# Minibinder design against a DUF6916 domain-containing protein from Actinomycetota

Target sequence: MDLATATAESFAPLVGEQLALRAPTGEAFDAVLVDVTQGPPGAGRDQFALLFVGGPTPPARQGVFEVAHPSLGRLEIFLVPLGPDGRGERYEAVFG

Starting binder sequence: QVEFEVALSEDGVNVRQTGPAGRLNVTLMLAAAFEALEAAAAEGESYEVLSSEEIRRMIEALRQRRFDSDGNPTLQIPARRLQ

Structure prediction before any mutation:
């Protein structure tokens, strides 16, 4: 997959599936892609965000994570930790 | 092929996306910026890096103002060089 051309539709089929993540420090863990949110209709169609839930506490710092899934291959995506909710630690990737 | 030009200064990191990309690539630009900051730290030039909250706020601002005068996507990350 080419991140430069990825869209929300590139990730939407994976909602609910587990992906392998590796933090910038090298720590590996699994997380679930729980949501793909798209920007406003029209000019915001290229904008979307991915929300992952999983991993240990305390969360890894923001930075470039390896994100892997059979459908995607192995990607390098900048993730930002958002803190936990009732599902666990959350990480966001913003595109667009 | 998409490429990134990265410049470090005393008050931040500037990233400019070049090549035949038709859209802003915020996640790739952030990755390029932080890789440059990590490389600088390995050479002894440490920077005070933005918190996750500040990074999210900056991303929102970039969605409003995305291009330089030549039409290339740009990202400016405020960061203060330590020492």
């Amino acid at each position: 997959m080419d991140l430069a051309t990825a869209t929300a539709e590139s990730f939407a089929p994976l909602v609910g599936e587990q992906l392998a993540l590796r933090a910038p420090t090298g720590e590996a863990f699994d997380a679930v892609l729980v949501d793909v949110t798209q920007g406003p209709p029209g000019a915001g169609r290229d904008q979307f965000a991915l929300l992952f839930v999983g991993g240990p506490t305390p969360p890894a710092r923001q930075g470039v994570f390896e994100v892997a899934h059979p459908s995607l291959g192995r990607l390098e995506i900048f993730l930002v930790p958002l803190g936990p909710d009732g599902r666990g630690e959350r990480y966001e990737a913003v595109f667009g | 092929q998409v490429e990134f030009e990265v410049a470090l200064s005393e008050d931040g990191v500037n990233v400019r996306q070049t090549g035949p990309a038709g859209r802003l690539n915020v996640t790739l630009m952030l990755a390029a910026a932080f890789e440059a900051l990590e490389a600088a730290a390995a050479e002894g030039e440490s920077y005070e890096v933005l918190s996750s909250e500040e990074i999210r706020r900056m991303i929102e601002a970039l969605r409003q103002r995305r291009f330089d005068s030549d039409g290339n996507p740009t990202l400016q990350i405020p960061a203060r060089r330590l020492q």

All structures and binding outcomes described here were predicted computationally, and none came from an assay.

## 1. L30->A and E60->R

Compared with the starting design, the binder carrying L30->A and E60->R showed a predicted loss of affinity. Binder L30, in helix 1, had packed against target F78, while E60, in helix 2, had no consistent partner. The variant could not be placed reliably on the target. Alanine may have covered the aromatic ring less well, but neither substitution was tested alone.

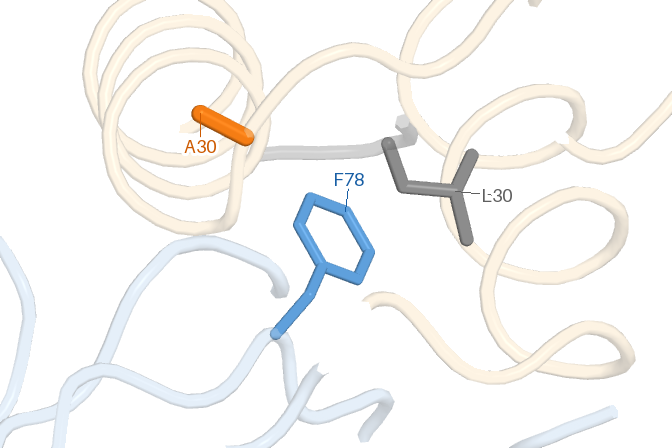
L30->A near target F78, overlaid on the earlier pose, with the old side chain gray, the new one orange and target residues blue. Throughout, dashed lines are the polar contacts of just the one model drawn; the discussion ignores those that don't recur across predictions.

## 2. R23->L, T27->V and R63->H

With R23->L, T27->V and R63->H, the modelled binder was likely looser than the current lead, still the starting design. Binder loop residue R23 had hydrogen-bonded to the backbone of target A6. T27, in helix 1, had bonded to the backbones of target F78 and V94 and packed on F95, while R63, in helix 2, lay against target Q47. No dependable pose emerged. Leucine and valine side chains cannot form hydrogen bonds, which may have contributed.

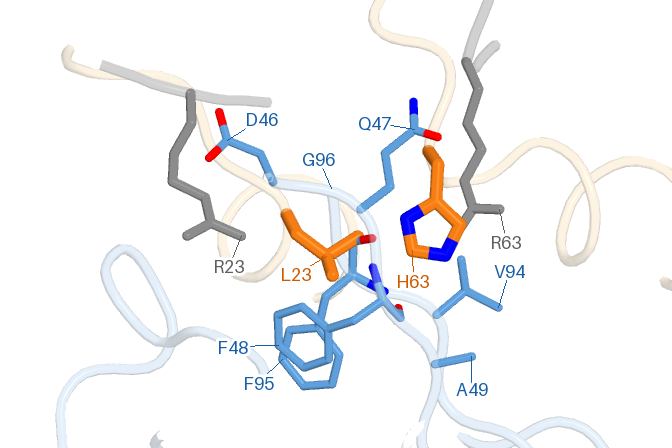
R23->L and R63->H, overlaid on the earlier pose, with target Q47, F48 and V94 to G96.

## 3. E38->D

The predicted effect of E38->D on binding, relative to the current lead, was essentially nil. Binder E38, in helix 1, had formed a salt bridge with target R61, which the shorter aspartate only grazed. Elsewhere, binder R23 gained hydrogen bonds to the backbones of target L3 and A4, and binder R65 to that of A43. Either these compensated or the bridge mattered little. E38 was kept.

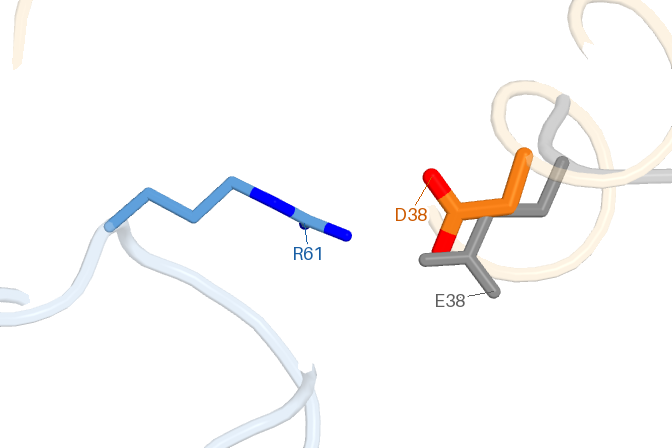
E38->D beside target R61.

## 4. N25->D and L28->E

Per the model, N25->D with L28->E probably lowered affinity. Binder loop residue N25 had lightly brushed target L3 and A4, and L28, in helix 1, had packed against both. The variant's position on the target was uncertain. Placing negative charges by this nonpolar patch plausibly cost hydrophobic packing and made shedding water harder.

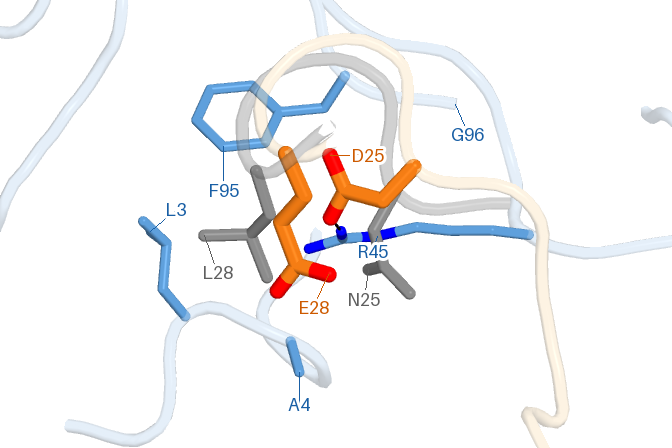
N25->D and L28->E with target L3, A4, R45, F95 and G96.

## 5. A31->W and S51->R

According to the structural model, A31->W with S51->R decreased binding. Binder A31, in helix 1, had sat at the edge of contact with target V64 and F78, as had loop residue S51 with target Q62. Both replacements were much larger and may have crowded the interface, though no trustworthy pose was available to confirm it.

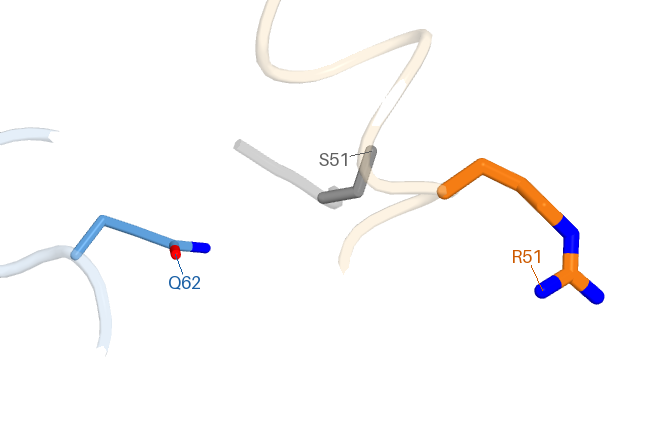
S51->R near target Q62, overlaid on the earlier pose.

## 6. G22->D, T27->N and F67->R

Against the current lead, the binder carrying G22->D, T27->N and F67->R showed a predicted gain in affinity. Binder positions 22 (loop) and 67 (helix 2) had no steady target contact before or after. In helix 1, N27 hydrogen-bonded to the backbones of target F78 and V94 and packed on F95, much as threonine had, and added packing on F78. An amide can both donate and accept hydrogen bonds, which suits exposed strand backbone.

Binder R23 also gained contacts with target L3, A4 and T5, while binder I55 lost its packing on Q62. No substitution could be credited alone, and all three entered the current lead.

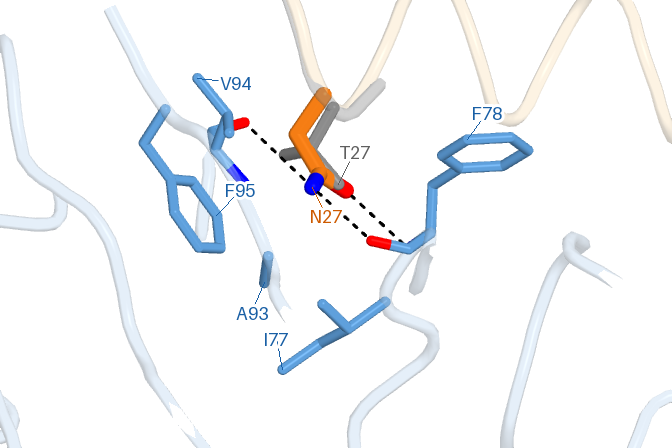
T27->N among target I77, F78, A93, V94 and F95.

## 7. I55->M

I55->M gave a binder predicted to be tighter than the current lead. Binder I55, in helix 2, had only skimmed target Q62, F78 and V80, whereas methionine packed against Q62 and F78. Its longer, flexible side chain probably bridged a gap that branched isoleucine could not. Binder E38 paired with target R61 and binder R63 gained packing on V94, although binder E35 left V64. M55 was carried forward.

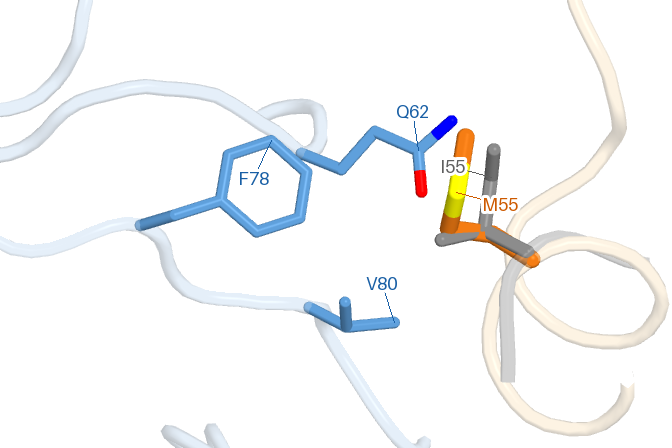
I55->M with target Q62, F78 and V80.

## 8. N27->T, E35->F and R63->G

The combined effect of N27->T, E35->F and R63->G was to reduce predicted binding sharply. In binder helix 1, threonine replaced the amide bonded to target F78 and V94, and phenylalanine removed a like charge near target E76. In helix 2, glycine removed an arginine that had packed on target Q47 and V94 and bonded to the F95 backbone. No reliable pose remained. Any relief of repulsion was apparently outweighed, perhaps because glycine both deletes contacts and destabilizes helices.

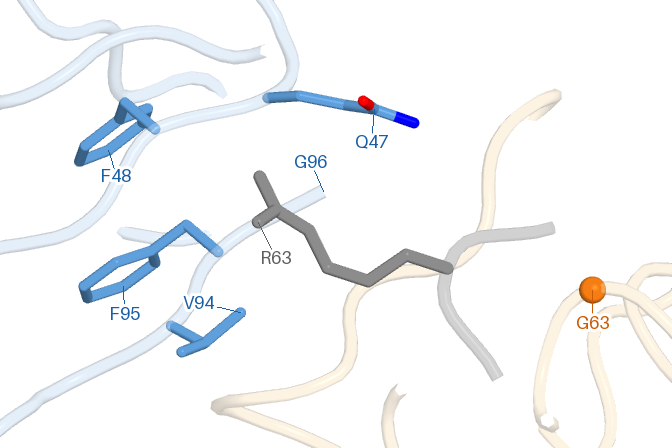
R63->G, overlaid on the earlier pose, with target Q47, F48 and V94 to G96.

## 9. R66->I

Per the model, R66->I probably boosted affinity by a large margin. Binder R66, in helix 2, had no stable partner, and isoleucine made only marginal contact with target R45 and G96, too little to explain the gain. Larger changes lay elsewhere: binder N25 packed on target F95 and bonded to the G96 backbone, and binder V26 packed on V94. Binder R23 gave up its bonds to target L3, A4 and A6. Isoleucine may have acted indirectly, by settling this segment against the target's C-terminus. It joined the current lead.

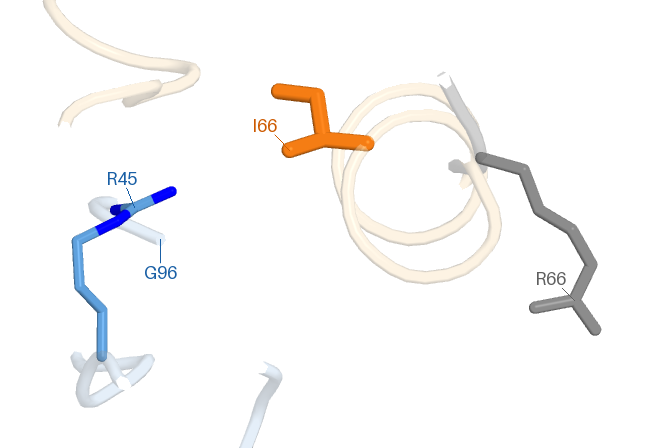
R66->I near target R45 and G96, with the old binder overlaid on the new pose.

## 10. I66->V

According to the structural model, I66->V greatly decreased binding. Unlike isoleucine at this helix 2 position, valine packed on target R45 and bonded to it through the binder backbone. Binder S52 also gained a bond to target P81. However, binder N25 and R63 lost their respective hydrogen bond and packing with target G96. Removing one carbon may have disturbed an arrangement worth more than the new contacts. I66 stayed.

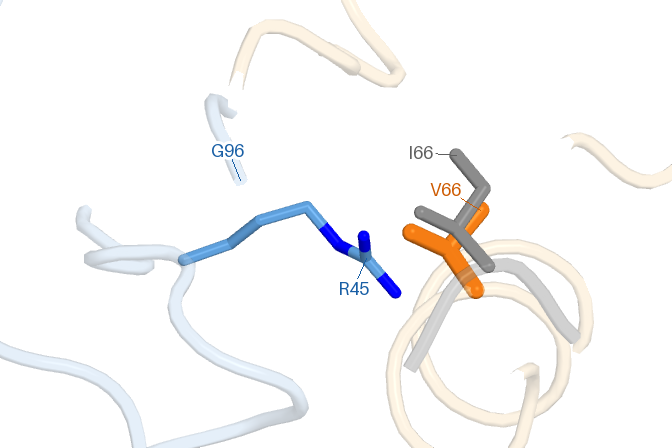
I66->V near target R45 and G96.

## 11. N25->D, A31->I and S51->P

Relative to the current lead, the binder carrying N25->D, A31->I and S51->P showed a large predicted loss of affinity. Binder loop residue N25 had packed on target F95 and bonded to the G96 backbone, while A31 and S51 had only fringe contacts, with target V64 and F78 and with Q62 respectively. The variant had no well-defined pose. Aspartate lacks asparagine's side-chain donor, isoleucine adds bulk to helix 1, and proline constrains the loop before helix 2, so any could have contributed.

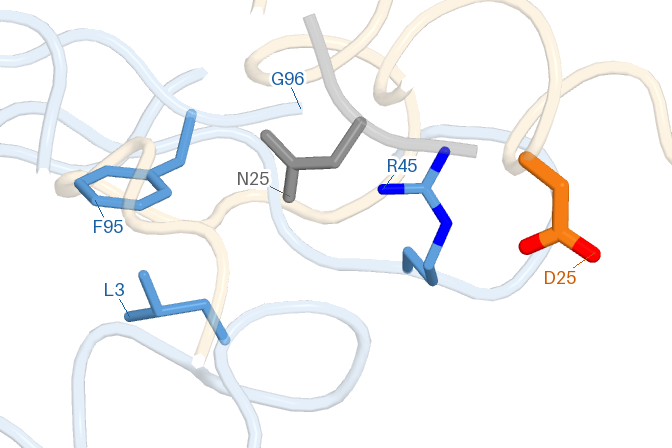
N25->D, overlaid on the earlier pose, with target L3, R45, F95 and G96.

## 12. R23->T and R67->W

With R23->T and R67->W, the binder was predicted to be far looser than the current lead. Binder loop residue R23 had formed a salt bridge with target D2 and packed on A4, but threonine scarcely reached A4. In helix 2, tryptophan traded R67's hydrogen bond to target Q47 for packing on R45. Binder N25 and F34 gained contacts with target L3 and Q62 respectively, yet the N25 bond and R63 packing with target G96 disappeared. The lost polar contacts probably outweighed the additions.

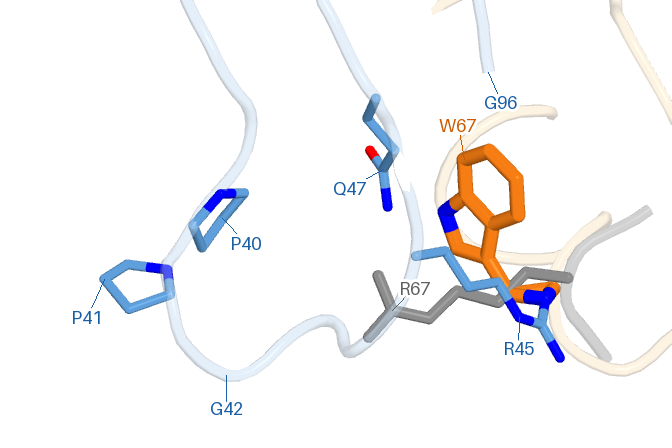
R67->W with target P40, P41, G42, R45, Q47 and G96.

## 13. M55->W

The modelled effect of M55->W was to reduce binding severely. Tryptophan kept this helix 2 position's packing on target Q62 and F78 and added V80, while binder F34 gained target P24, G63 and V64. Yet binder N25 lost its contacts with target F95 and G96, and binder R56 its salt bridge with E92. The rigid ring seemed to shift the binder, gaining local packing at the expense of distant contacts.

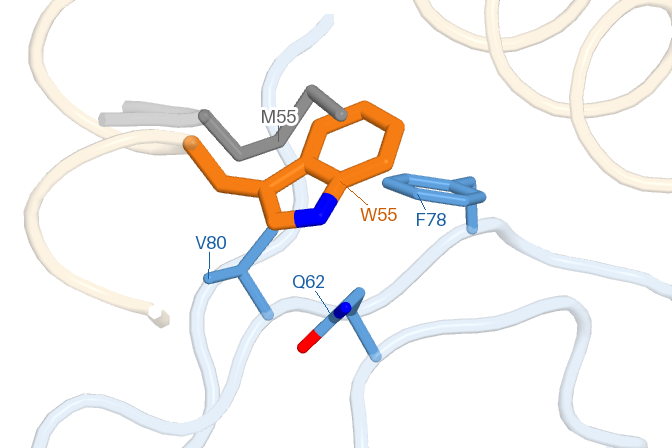
M55->W with target Q62, F78 and V80.

## 14. L30->A and E60->R

Per the model, L30->A with E60->R probably raised affinity over the current lead. In helix 1, alanine still packed on target F78. In helix 2, where glutamate had no steady partner, R60 formed a salt bridge with target E92 and packed on V94, a plausible benefit of reversing the charge. Binder N25, F34 and E35 gained packing on target G96, Q62 and V64 respectively.

Both substitutions were carried forward. The same pair had lowered predicted affinity in variant 1, so its value apparently depended on the intervening substitutions.

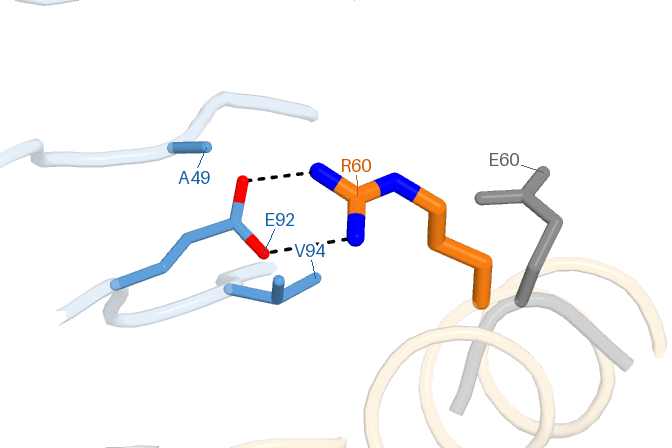
E60->R with target A49, E92 and V94.

## 15. N27->M

According to the structural model, N27->M strongly decreased binding. Methionine kept the helix 1 packing on target F78 and F95 and added L3 and I77, but lost the hydrogen bonds to the F78 and V94 backbones. Binder L24 and N25 also lost contacts with target R45 and G96 respectively. Extra hydrophobic contact appeared to be a poor substitute for satisfying those polar backbone groups.

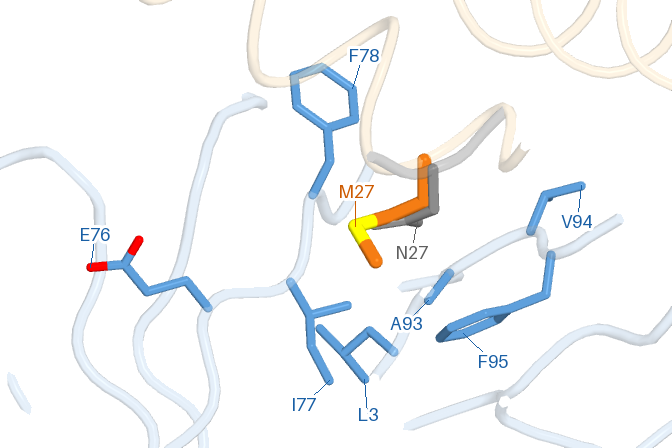
N27->M among target L3, I77, F78, V94 and F95.

## 16. I66->V

Compared with the current lead, the binder carrying I66->V showed a steep predicted drop in affinity, as in variant 10. This time the helix 2 valine had no steady target contact, where isoleucine had brushed R45 and G96. Binder R56 gained packing on target E92, but binder A21 lost its backbone bond to R45, and R23 its contacts with D2 and A4. This again suggested that I66 supported the binder's loop indirectly.

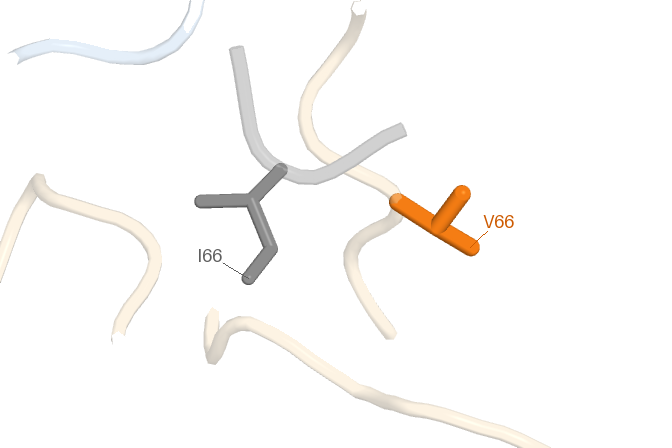
I66->V, with the old binder overlaid on the new pose and no target residue close enough to draw.

## 17. N27->Y

N27->Y left the modelled binder likely much looser than the current lead. The helix 1 asparagine had bonded to the backbones of target F78 and V94 while packing on F78 and F95. Tyrosine gave no credible pose. Its ring was probably too large for the site, and its hydroxyl too far out to replace the amide's bonds.

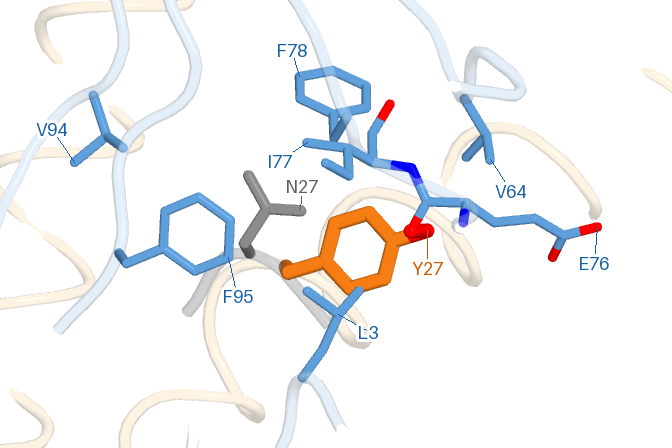
N27->Y among target L3, V64, E76, I77, F78, V94 and F95.

## The final design

Variant 14 was the best overall, with far stronger predicted binding than the starting design and a confidently modelled interface. It carried G22->D, T27->N, L30->A, I55->M, E60->R, R66->I and F67->R.

Final binder sequence: QVEFEVALSEDGVNVRQTGPADRLNVNLMAAAAFEALEAAAAEGESYEVLSSEEMRRMIRALRQRIRDSDGNPTLQIPARRLQ

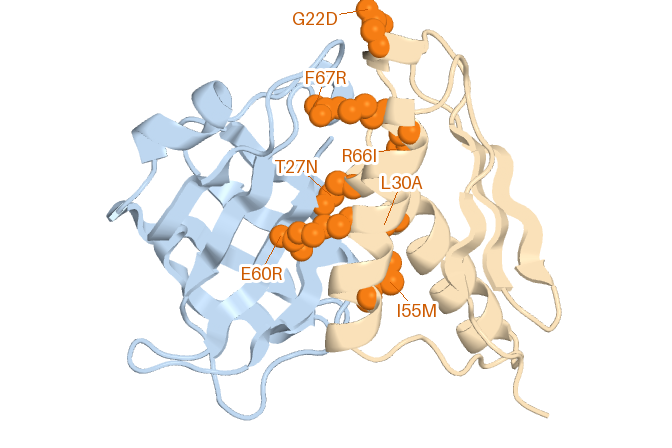
The final complex, with the target pale blue, the binder pale orange and side chains differing from the start as orange spheres.

## What the target wants from a binder

The predictions favored an interface centred on target F78 and V94 to G96. Binder position 27 did best with a compact amide bonding to the F78 and V94 backbones, and position 55 with a flexible methionine against Q62 and F78. Nonpolar V26, L28, A30, F34 and I59 supplied surrounding packing. Position 66 preferred isoleucine to arginine or valine, despite little direct contact.

Around this core, the favored design placed binder R23 by target D2, R56 and R60 by E92, and E38 by R61, although aspartate was tolerated at 38. Binder N25 and R63 held the target's C-terminus, and R67 lay against Q47. Most of these roles were inferred from contacts or combined substitutions.

The predictions argued against methionine or tyrosine at 27, tryptophan at 55 and valine at 66. Less certainly, they disfavored acids at 25 and 28, bulk at 31 and removing the arginines at 23, 63 and 67. Added local packing tended not to pay when it cost backbone hydrogen bonds or contacts with target G96.